Substitutions in a nanobody directed at a bacterial ArsR/SmtB family transcription factor

Target, an ArsR/SmtB family transcription factor: MSHAPALTDREMTAIGKALADPRRFRMLREIAVAGTLCCQEMRATHPVSAATISHHMKELEAAGLVEIVRQGKFALLRFRQDTMQRYLGQLTGAFGAPLESCDD

Starting nanobody, numbered sequentially rather than by an antibody scheme: QVQLQESGGGVVGPGGSLRLACAFSGRTSGITLMAWFRQTPGEERDFVAAIKLASGRTSYGDFVEGRFTITRDNAKNTVNLQMNFLKPEDTADYYCAAIDAPPSRPVTFYWGQGTQVTVSS

Folding the sequences together gives this model.
């Protein structure tokens, strides 16, 4: 992996804001567990309007946490694990003490 | 590349049934999802149904309203669309799609050539 530019302060803030909504957080977790998920599957597990789902997916996309691939009304949602790992790494560098690893 | 061959289209009266089949072969590694789309002239392709190859989970476009069922034949590398209670508005070209969505690579749609479904009064 040769790709590793640091996230800017603006990008870090955008991700934090995107994660702060409890419903959006649950939606992101579903996408992450599935790896990819179509919007129709998301609608089955969340009792909110299609417009509300679209709003949350656009917020996650703008934060770089989700990729949306569209074909007409079909939308495939893919988790951006690379963005999440960069975010977590920068948080750990800024605030975290190193976790002890198993040396064995 | 993955190769897709649709079959089963035809002409049927309102309320009738058809069963579409999509045989897929060739380079199938990386295909995560199989789907059916439909298209009328001058329109974008519209989502009908999808099935995840690993889990078997299915999803449907809103207009389906329980009338269509997507299934996979594990032994034959085919994906089928059972269409019941057909309406004139279901008239369209129906396309099979294979969706390659691996981590860290762009998502790619591979399309068959289509099979015509005509629902006439």
């Amino acid at each position: 992996m040769s790709h590793a530019p640091a996230l800017t302060d603006r990008e870090m803030t955008a991700i934090g804001k995107a994660l702060a909504d409890p419903r959006r957080f649950r939606m992101l977790r579903e996408i992450a567990v599935a790896g990819t998920l179509c919007c129709q599957e998301m609608r089955a597990t969340h009792p909110v309007s299609a417009a509300t789902i679209s709003h949350h997916m656009k917020e996650l996309e703008a934060a770089g946490l989700v990729e949306i691939v569209r074909q007409g009304k079909f939308a495939l949602l893919r988790f951006r694990q690379d963005t999440m790992q960069r975010y977590l790494g920068q948080l750990t560098g800024a605030f975290g003490a190193p976790l002890e690893s198993c040396d064995d | 590349q993955v190769q897709l061959q649709e079959s089963g289209g035809g002409v049927v009266g309102p309320g009738g049934s058809l069963r579409l089949a999509c045989a897929f072969s060739g380079r199938t590694s990386g295909i995560t999802l199989m789907a059916w789309f439909r298209q009328t002239p001058g329109e974008e392709r519209d989502f009908v149904a999808a099935i995840k190859l690993a889990s078997g989970r299915t999803s449907y476009g809103d207009f389906v309203e329980g009338r269509f069922t997507i299934t996979r034949d594990n032994a034959k590398n085919t994906v089928n669309l059972q269409m019941n209670f057909l309406k004139p508005e279901d008239t369209a070209d129906y396309y099979c799609a294979a969706i390659d969505a691996p981590p860290s690579r762009p998502v790619t749609f591979y399309w068959g050539q289509g099979t015509q479904v005509t629902v006439s009064s």

All structures and binding outcomes described here were predicted by computation, not measured.

1. In terms of predicted binding, Ala101Asp + Pro106Trp + Phe109Lys was a large step backward from the starting design, the first parent. The variant could not be placed reliably on the target. In the parent's CDR3, Ala101 and Pro106 had only grazed the target, whereas Phe109 lay against its Gln71 and Phe74. Replacing that ring with a charge was a plausible cause, although the other substitutions could have contributed.

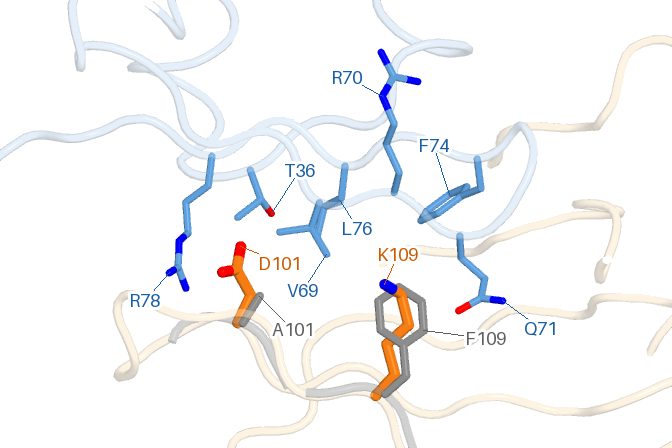
Phe109Lys and Ala101Asp laid onto the parent's pose near Gln71, Phe74 and Arg78, with old side chains gray, new ones orange and target residues blue. In every panel, a dashed line is a polar contact in that particular model; the discussion ignores those that don't recur across predictions.

2. As a result of Leu33Phe, predicted affinity increased. In CDR1, leucine had only brushed the target's Phe74 and Leu76, while phenylalanine settled against Cys38, Glu41 and Leu76. The larger ring probably filled space that leucine had left open. The binder also gained backbone hydrogen bonds from Tyr60 to the target's Gln40 and from Ala101 to its Thr36, and Pro103 met its Gly35. This variant became the parent.

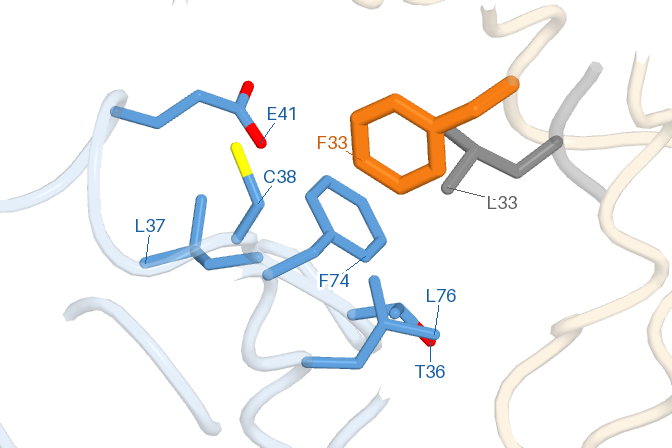
Leu33Phe among target residues Cys38, Glu41, Phe74 and Leu76.

3. According to the prediction, Phe33Leu + Arg57Ser + Pro106Ala made the binder worse than the parent at holding the target. Leu33 gave up the ring's close fit, and the backbone hydrogen bonds made by the binder's Tyr60 and Ala101 disappeared. In CDR2, Ser57 scarcely reached the target's Glu41, against which arginine had rested; position 106 stayed peripheral. The result was consistent with undoing variant 2, though Arg57Ser may have added to the cost.

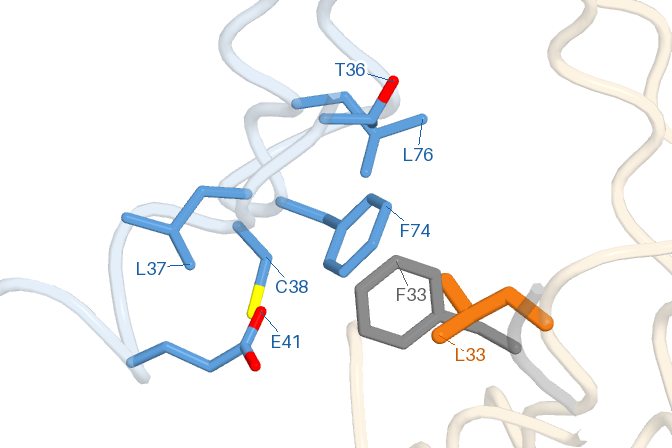
Phe33Leu beside target residues Cys38, Glu41, Phe74 and Leu76.

4. Introducing Ser59Met + Pro103Lys + Pro106Asp into the parent lowered its predicted affinity. In CDR2, Met59 extended serine's contact with the target's Gln40 to Cys38 and Glu41. In CDR3, Lys103 stayed against the target's Gly35 but lacked proline's backbone hydrogen bond to Arg78, and Asp106 remained marginal. That missing bond, or a loop loosened by the removal of two prolines, may have outweighed methionine's wider reach.

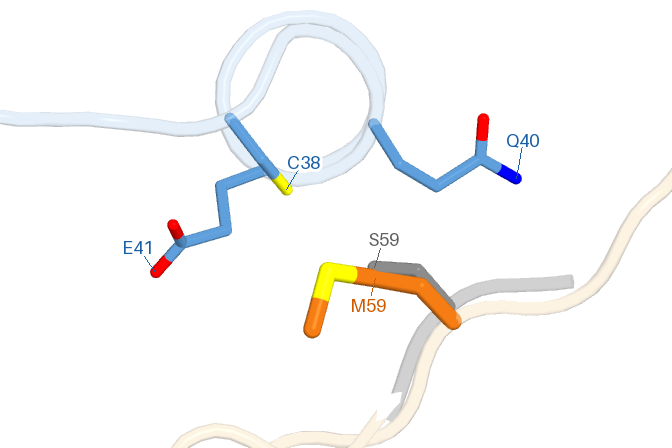
Ser59Met next to target residues Cys38, Gln40 and Glu41.

5. For modelled binding, Lys52Gln + Arg57His + Val107Lys was a major setback from the parent. The binder adopted a different pose. Lys52 in CDR2 had formed a salt bridge with the target's Glu41 and a hydrogen bond to its Thr36 backbone; glutamine made no lasting contact. His57 moved from the target's Glu41 to its Pro47. Val107 in CDR3 had nestled among the target's Val69, Leu76 and Arg78, whereas lysine paired with Glu30 and hydrogen-bonded to Thr45. Losing the original salt bridge or charging a largely nonpolar site could each have displaced the binder.

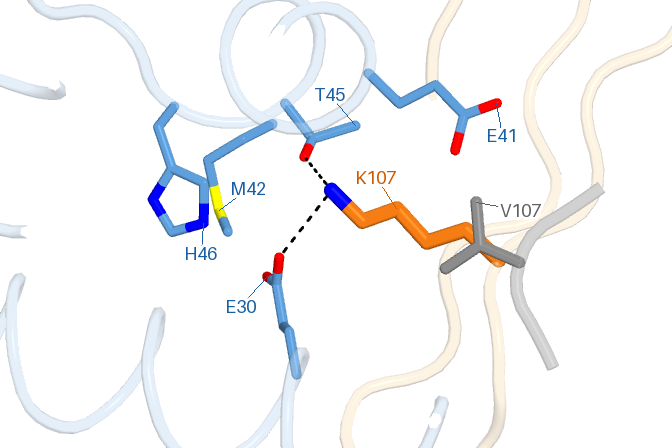
Val107Lys near target residues Glu30 and Thr45, with the parent laid onto the variant's pose.

6. With Thr32Val + Lys52Arg + Ser59Tyr, computed affinity rose above the parent's. Arg52 preserved lysine's bonds to the target's Thr36 and Glu41 and also lay against Glu41. Tyr59 covered that glutamate as well as Gln40, while Val32 in CDR1, like threonine, made no persistent contact. The binder's Ala101 now rested on the target's Thr36, but its hydrogen bond there lapsed, as did Tyr60's bond and Arg57's contact. Closer coverage of the glutamate may have compensated. All three substitutions were carried forward.

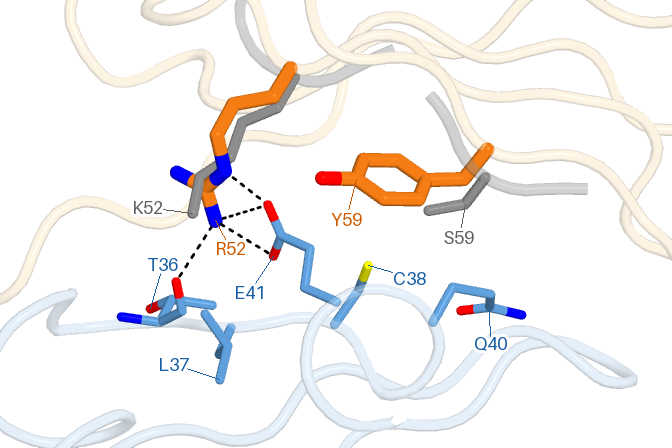
Lys52Arg and Ser59Tyr beside target residues Thr36, Gln40 and Glu41.

7. Ala101His was predicted to make the binder worse than the new parent at holding the target. Alanine had simply rested on the target's Thr36, whereas histidine lay against Gly35, Thr36 and Arg78 and hydrogen-bonded to Thr36 and the Gly35 backbone. Elsewhere, the binder's Ile99 reached the target's Leu76, but Phe109 lost its contact with Phe74. The larger side chain may have shifted CDR3 enough to cancel the value of its own new bonds.

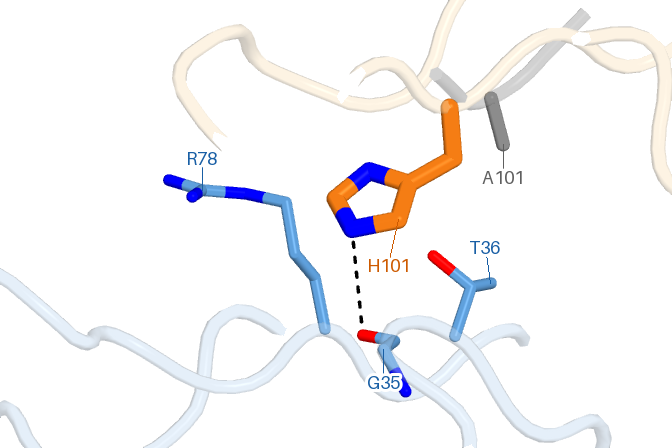
Ala101His among target residues Gly35, Thr36 and Arg78.

8. Introducing Thr28Ile + Tyr59Ser + Pro103Leu raised predicted affinity over the parent's. Leu103 fitted against the target's Gly35 and Arg78, where proline had by now only skimmed Arg78. Ser59 kept the contact with the target's Gln40 but gave up Glu41, and position 28 in CDR1 stayed out of the interface. The backbone hydrogen bonds from the binder's Tyr60 and Ala101 returned. Leucine's fit and the smaller residue at 59 were both plausible contributors, and this variant became the parent.

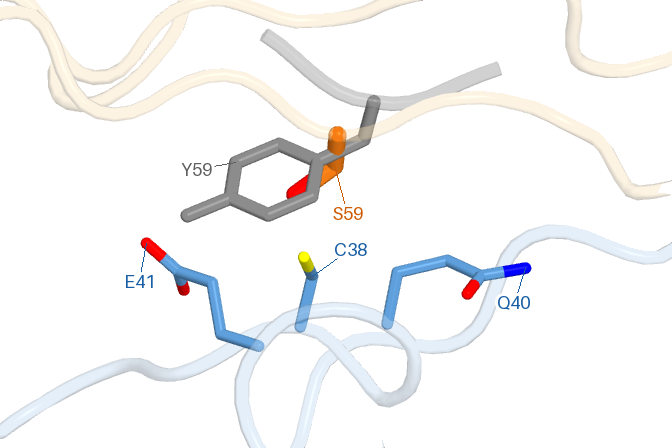
Tyr59Ser next to target residues Cys38, Gln40 and Glu41.

9. In terms of expected binding, Phe33Leu + Arg105Tyr + Phe109Leu fell far behind the parent. Leu33 retained the target's Cys38 but not Glu41 or Leu76, and Leu109 retained Gln71 but not Phe74 or Leu76. Tyr105 in CDR3 kept arginine's backbone hydrogen bond to the target's Arg78. The binder's Ile99 moved from the target's Phe74 to Leu76, and the bonds regained in variant 8 were lost. Removing both rings probably left this nonpolar surface poorly covered.

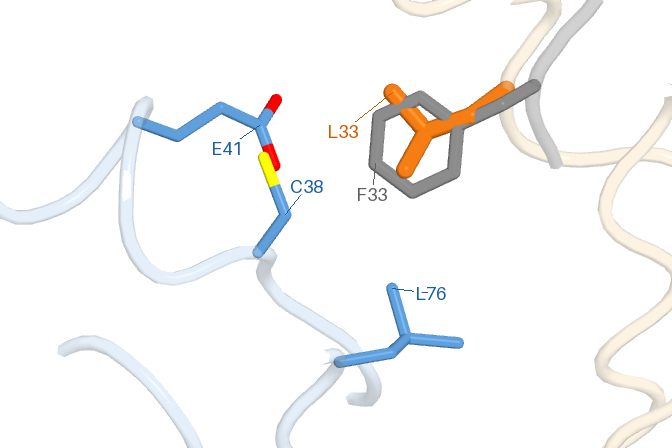
Phe33Leu near target residues Cys38, Glu41 and Leu76.

10. As a result of Ser59His + Leu103Trp + Val107Trp, predicted affinity dropped far below the parent's. His59 added contacts with the target's Cys38 and Glu41, and Trp107 spread beyond valine's site to Thr36, Glu67 and Leu77. Trp103, however, left the target's Gly35 and Arg78 for Gln81, and the binder's Ala101 lost a backbone hydrogen bond to Arg78. The added bulk may have disturbed the seating of CDR3 despite touching more of the target.

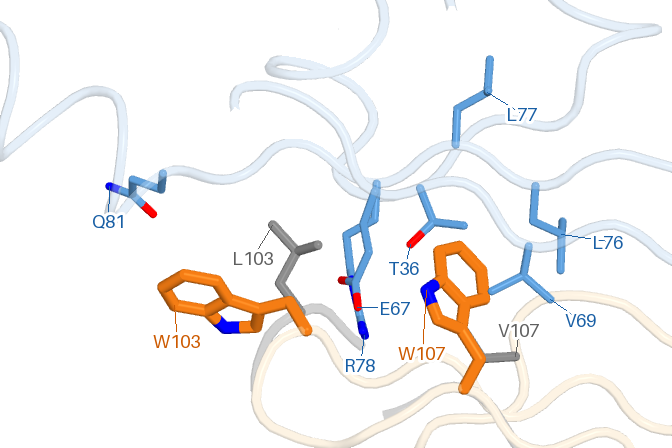
Val107Trp and Leu103Trp near target residues Val69, Leu76, Arg78 and Gln81.

11. According to the prediction, Ile99Tyr made the binder much worse than the parent at holding the target. Isoleucine in CDR3 had lain against the target's Phe74, and with tyrosine no dependable binding arrangement emerged. Because the substitution was made alone, it identified position 99 as sensitive. A long, rigid ring with a polar tip probably could not fit where the compact aliphatic side chain had.

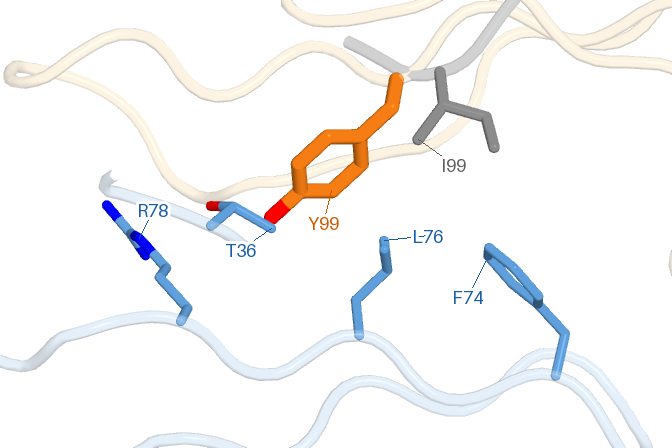
Ile99Tyr near target residues Phe74 and Leu76.

12. Introducing Val32Ala + Arg52Glu + Pro102Leu into the parent sharply lowered its modelled affinity. Glu52 replaced arginine's salt bridge and hydrogen bond with a negative charge close to the target's Glu41, making repulsion the likeliest explanation. Ala32 lost only valine's faint touch on the target's Thr36, and Leu102 in CDR3 preserved proline's backbone hydrogen bond to Arg78. The binder's Phe33 also parted from the glutamate, and Ala101 lost its backbone bonds to the target.

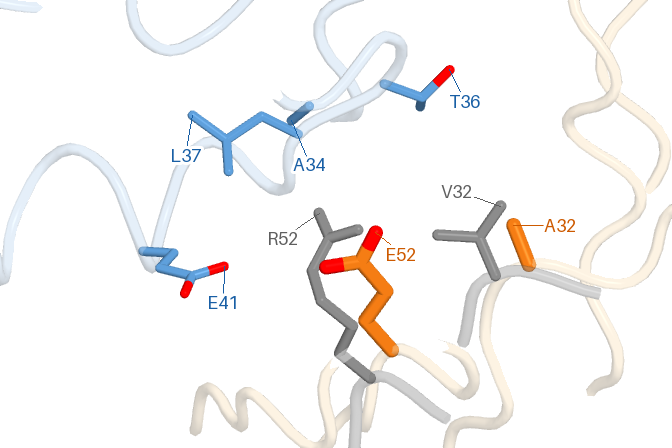
Arg52Glu and Val32Ala near target residues Thr36 and Glu41.

13. In predicted binding, Phe33His + Arg57His + Ser59Leu was a large step down from the parent. His33 only brushed the target's Thr36 and Leu76, suggesting that a smaller, polar ring could not stand in for phenylalanine. His57 hardly reached the target's Glu41, and Leu59 exchanged Gln40 for Cys38 and Glu41. The salt bridge between the binder's framework Asp62 and the target's Arg43 also broke, and CDR3 lost contacts. No single substitution could be assigned the decline.

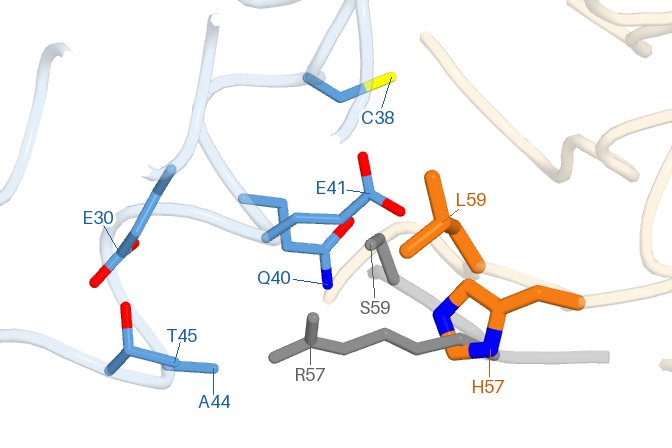
Ser59Leu and Arg57His near target residues Cys38, Gln40 and Glu41.

14. With Arg105Asp, computed affinity decreased relative to the parent. Both residues made a backbone hydrogen bond to the target's Arg78, but aspartate formed no salt bridge with it. The losses lay nearby: the binder's Ala101 no longer hydrogen-bonded to the target's Thr36 or Arg78, and Leu103 left Arg78. The side chain at 105 may therefore have influenced the shape of the loop, although its own contacts did not explain the result.

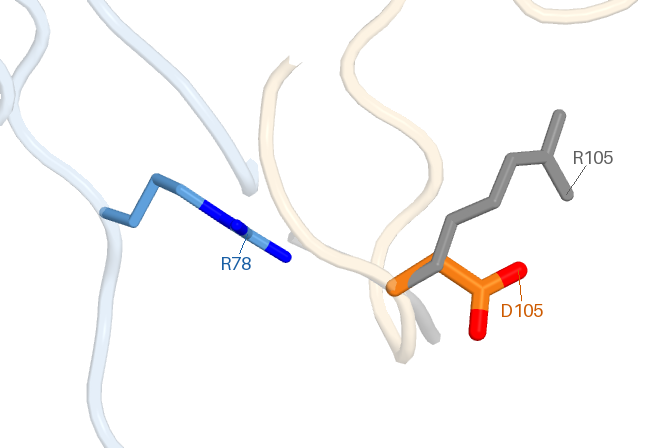
Arg105Asp beside target residue Arg78.

15. Ala101Lys was predicted to leave the binder far worse than the parent at holding the target. Alanine had rested on the target's Thr36 and made backbone hydrogen bonds to Thr36 and Arg78; lysine merely lay against Arg78. The binder's Pro102 lost its hydrogen bond and Leu103 its contacts, which gains at Ile99 and framework Arg45 did not offset. As with histidine, the position appeared intolerant of bulk, perhaps aggravated here by a positive charge beside the target's arginine.

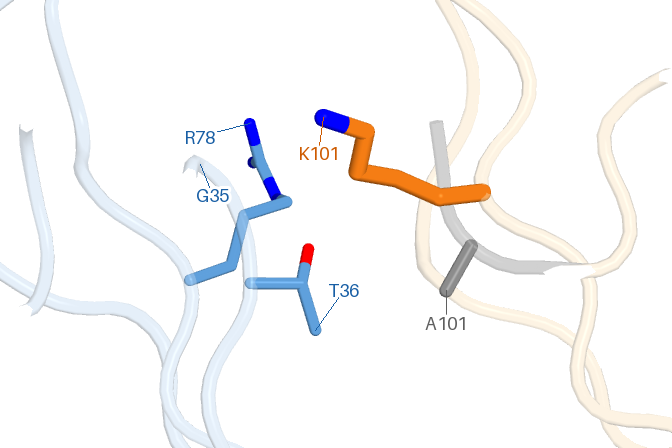
Ala101Lys among target residues Gly35, Thr36 and Arg78.

16. Introducing Ala50Val + Leu103Tyr + Phe109Trp lowered predicted affinity relative to the parent. Val50 in CDR2 made firmer contact than alanine with the target's Phe74, while Trp109 kept Gln71 and Phe74 but lost Leu76. Tyr103 left the target's Gly35 for Phe79 and Gln81, hydrogen-bonding to Gln81 and, through the backbone, to Arg78. The binder's Tyr60 and Ala101 lost bonds to the target's Gln40 and Arg78, respectively. Like tryptophan earlier, a large ring at 103 may have drawn the loop out of position.

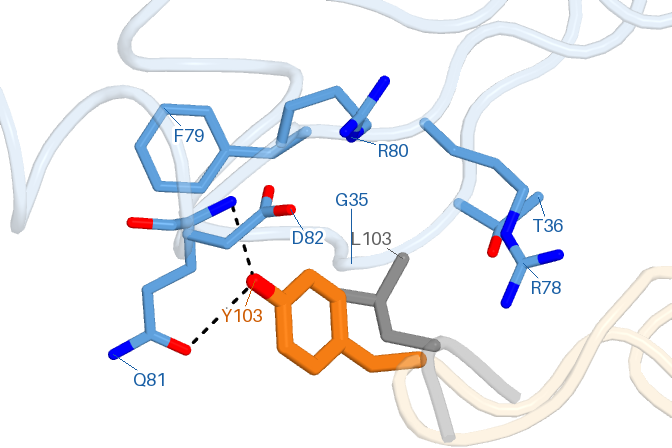
Leu103Tyr near target residues Arg78, Phe79 and Gln81.

17. In terms of modelled binding, Phe33Leu + Pro102Ser + Leu103Pro was a step backward from the parent. Leu33 again made only glancing contacts, and Pro103 gave up leucine's fit against the target's Gly35 and Arg78. Ser102 kept the backbone hydrogen bond to that arginine, but the binder's Tyr60 lost its bond to the target's Gln40 and Ala101 parted from Thr36. The two reversions, at 33 and 103, were the more likely causes.

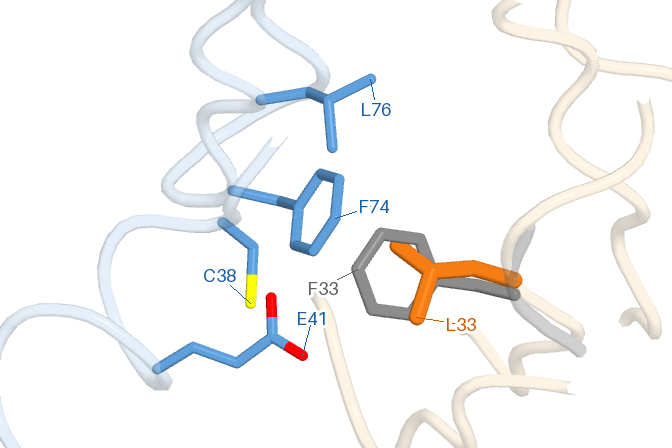
Phe33Leu beside target residues Cys38, Glu41, Phe74 and Leu76.

The best design overall was variant 8, which differed from the start by Thr28Ile + Thr32Val + Leu33Phe + Lys52Arg + Pro103Leu. It was predicted to bind far better than the starting nanobody, with a confidently modelled interface.

Final sequence: QVQLQESGGGVVGPGGSLRLACAFSGRISGIVFMAWFRQTPGEERDFVAAIRLASGRTSYGDFVEGRFTITRDNAKNTVNLQMNFLKPEDTADYYCAAIDAPLSRPVTFYWGQGTQVTVSS

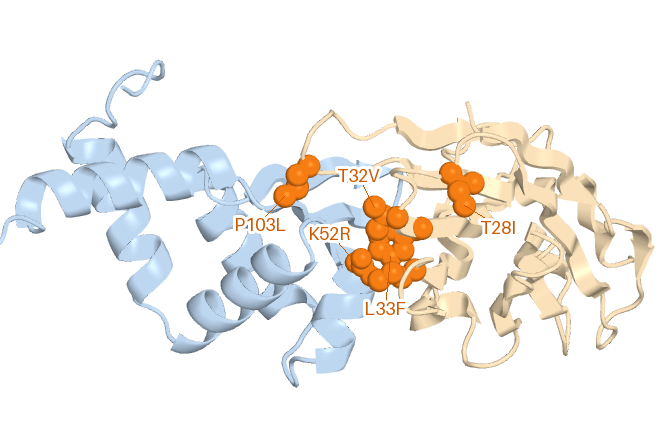
The whole final complex, with the target pale blue, the binder pale orange and side chains that differ from the start shown as orange spheres.

For this target, the predictions favored close nonpolar coverage of the surface around its Cys38, Val69, Gln71, Phe74 and Leu76. On the binder, that meant phenylalanine at 33, the only gain isolated by a single substitution, together with phenylalanine at 109 and compact aliphatic side chains at 99 and 107. Framework residues Phe37, Phe47 and Trp111 completed the cover but were never varied.

Around the target's Glu41, the predictions favored a positive residue at binder position 52, with Arg57 alongside. Serine sufficed at 59, although tyrosine also appeared in an improved variant, and the binder's Tyr60 and Asp62 engaged the target's Gln40 and Arg43. Along the target's Gly35, Thr36 and Arg78, the favored CDR3 formed backbone hydrogen bonds through positions 101, 102 and 105, with a small alanine at 101, leucine at 103 and arginine at 105.

The clearest substitutions to avoid, each unfavorable alone in the predictions, were tyrosine at 99, histidine or lysine at 101, and aspartate at 105. Evidence from combined substitutions also weighed against losing the positive charge at 52, shrinking the rings at 33 or 109, placing lysine at 107 or 109, and putting large aromatics at 103 or 107. A side chain's extra contacts seldom improved predicted binding when those of its neighbors were lost.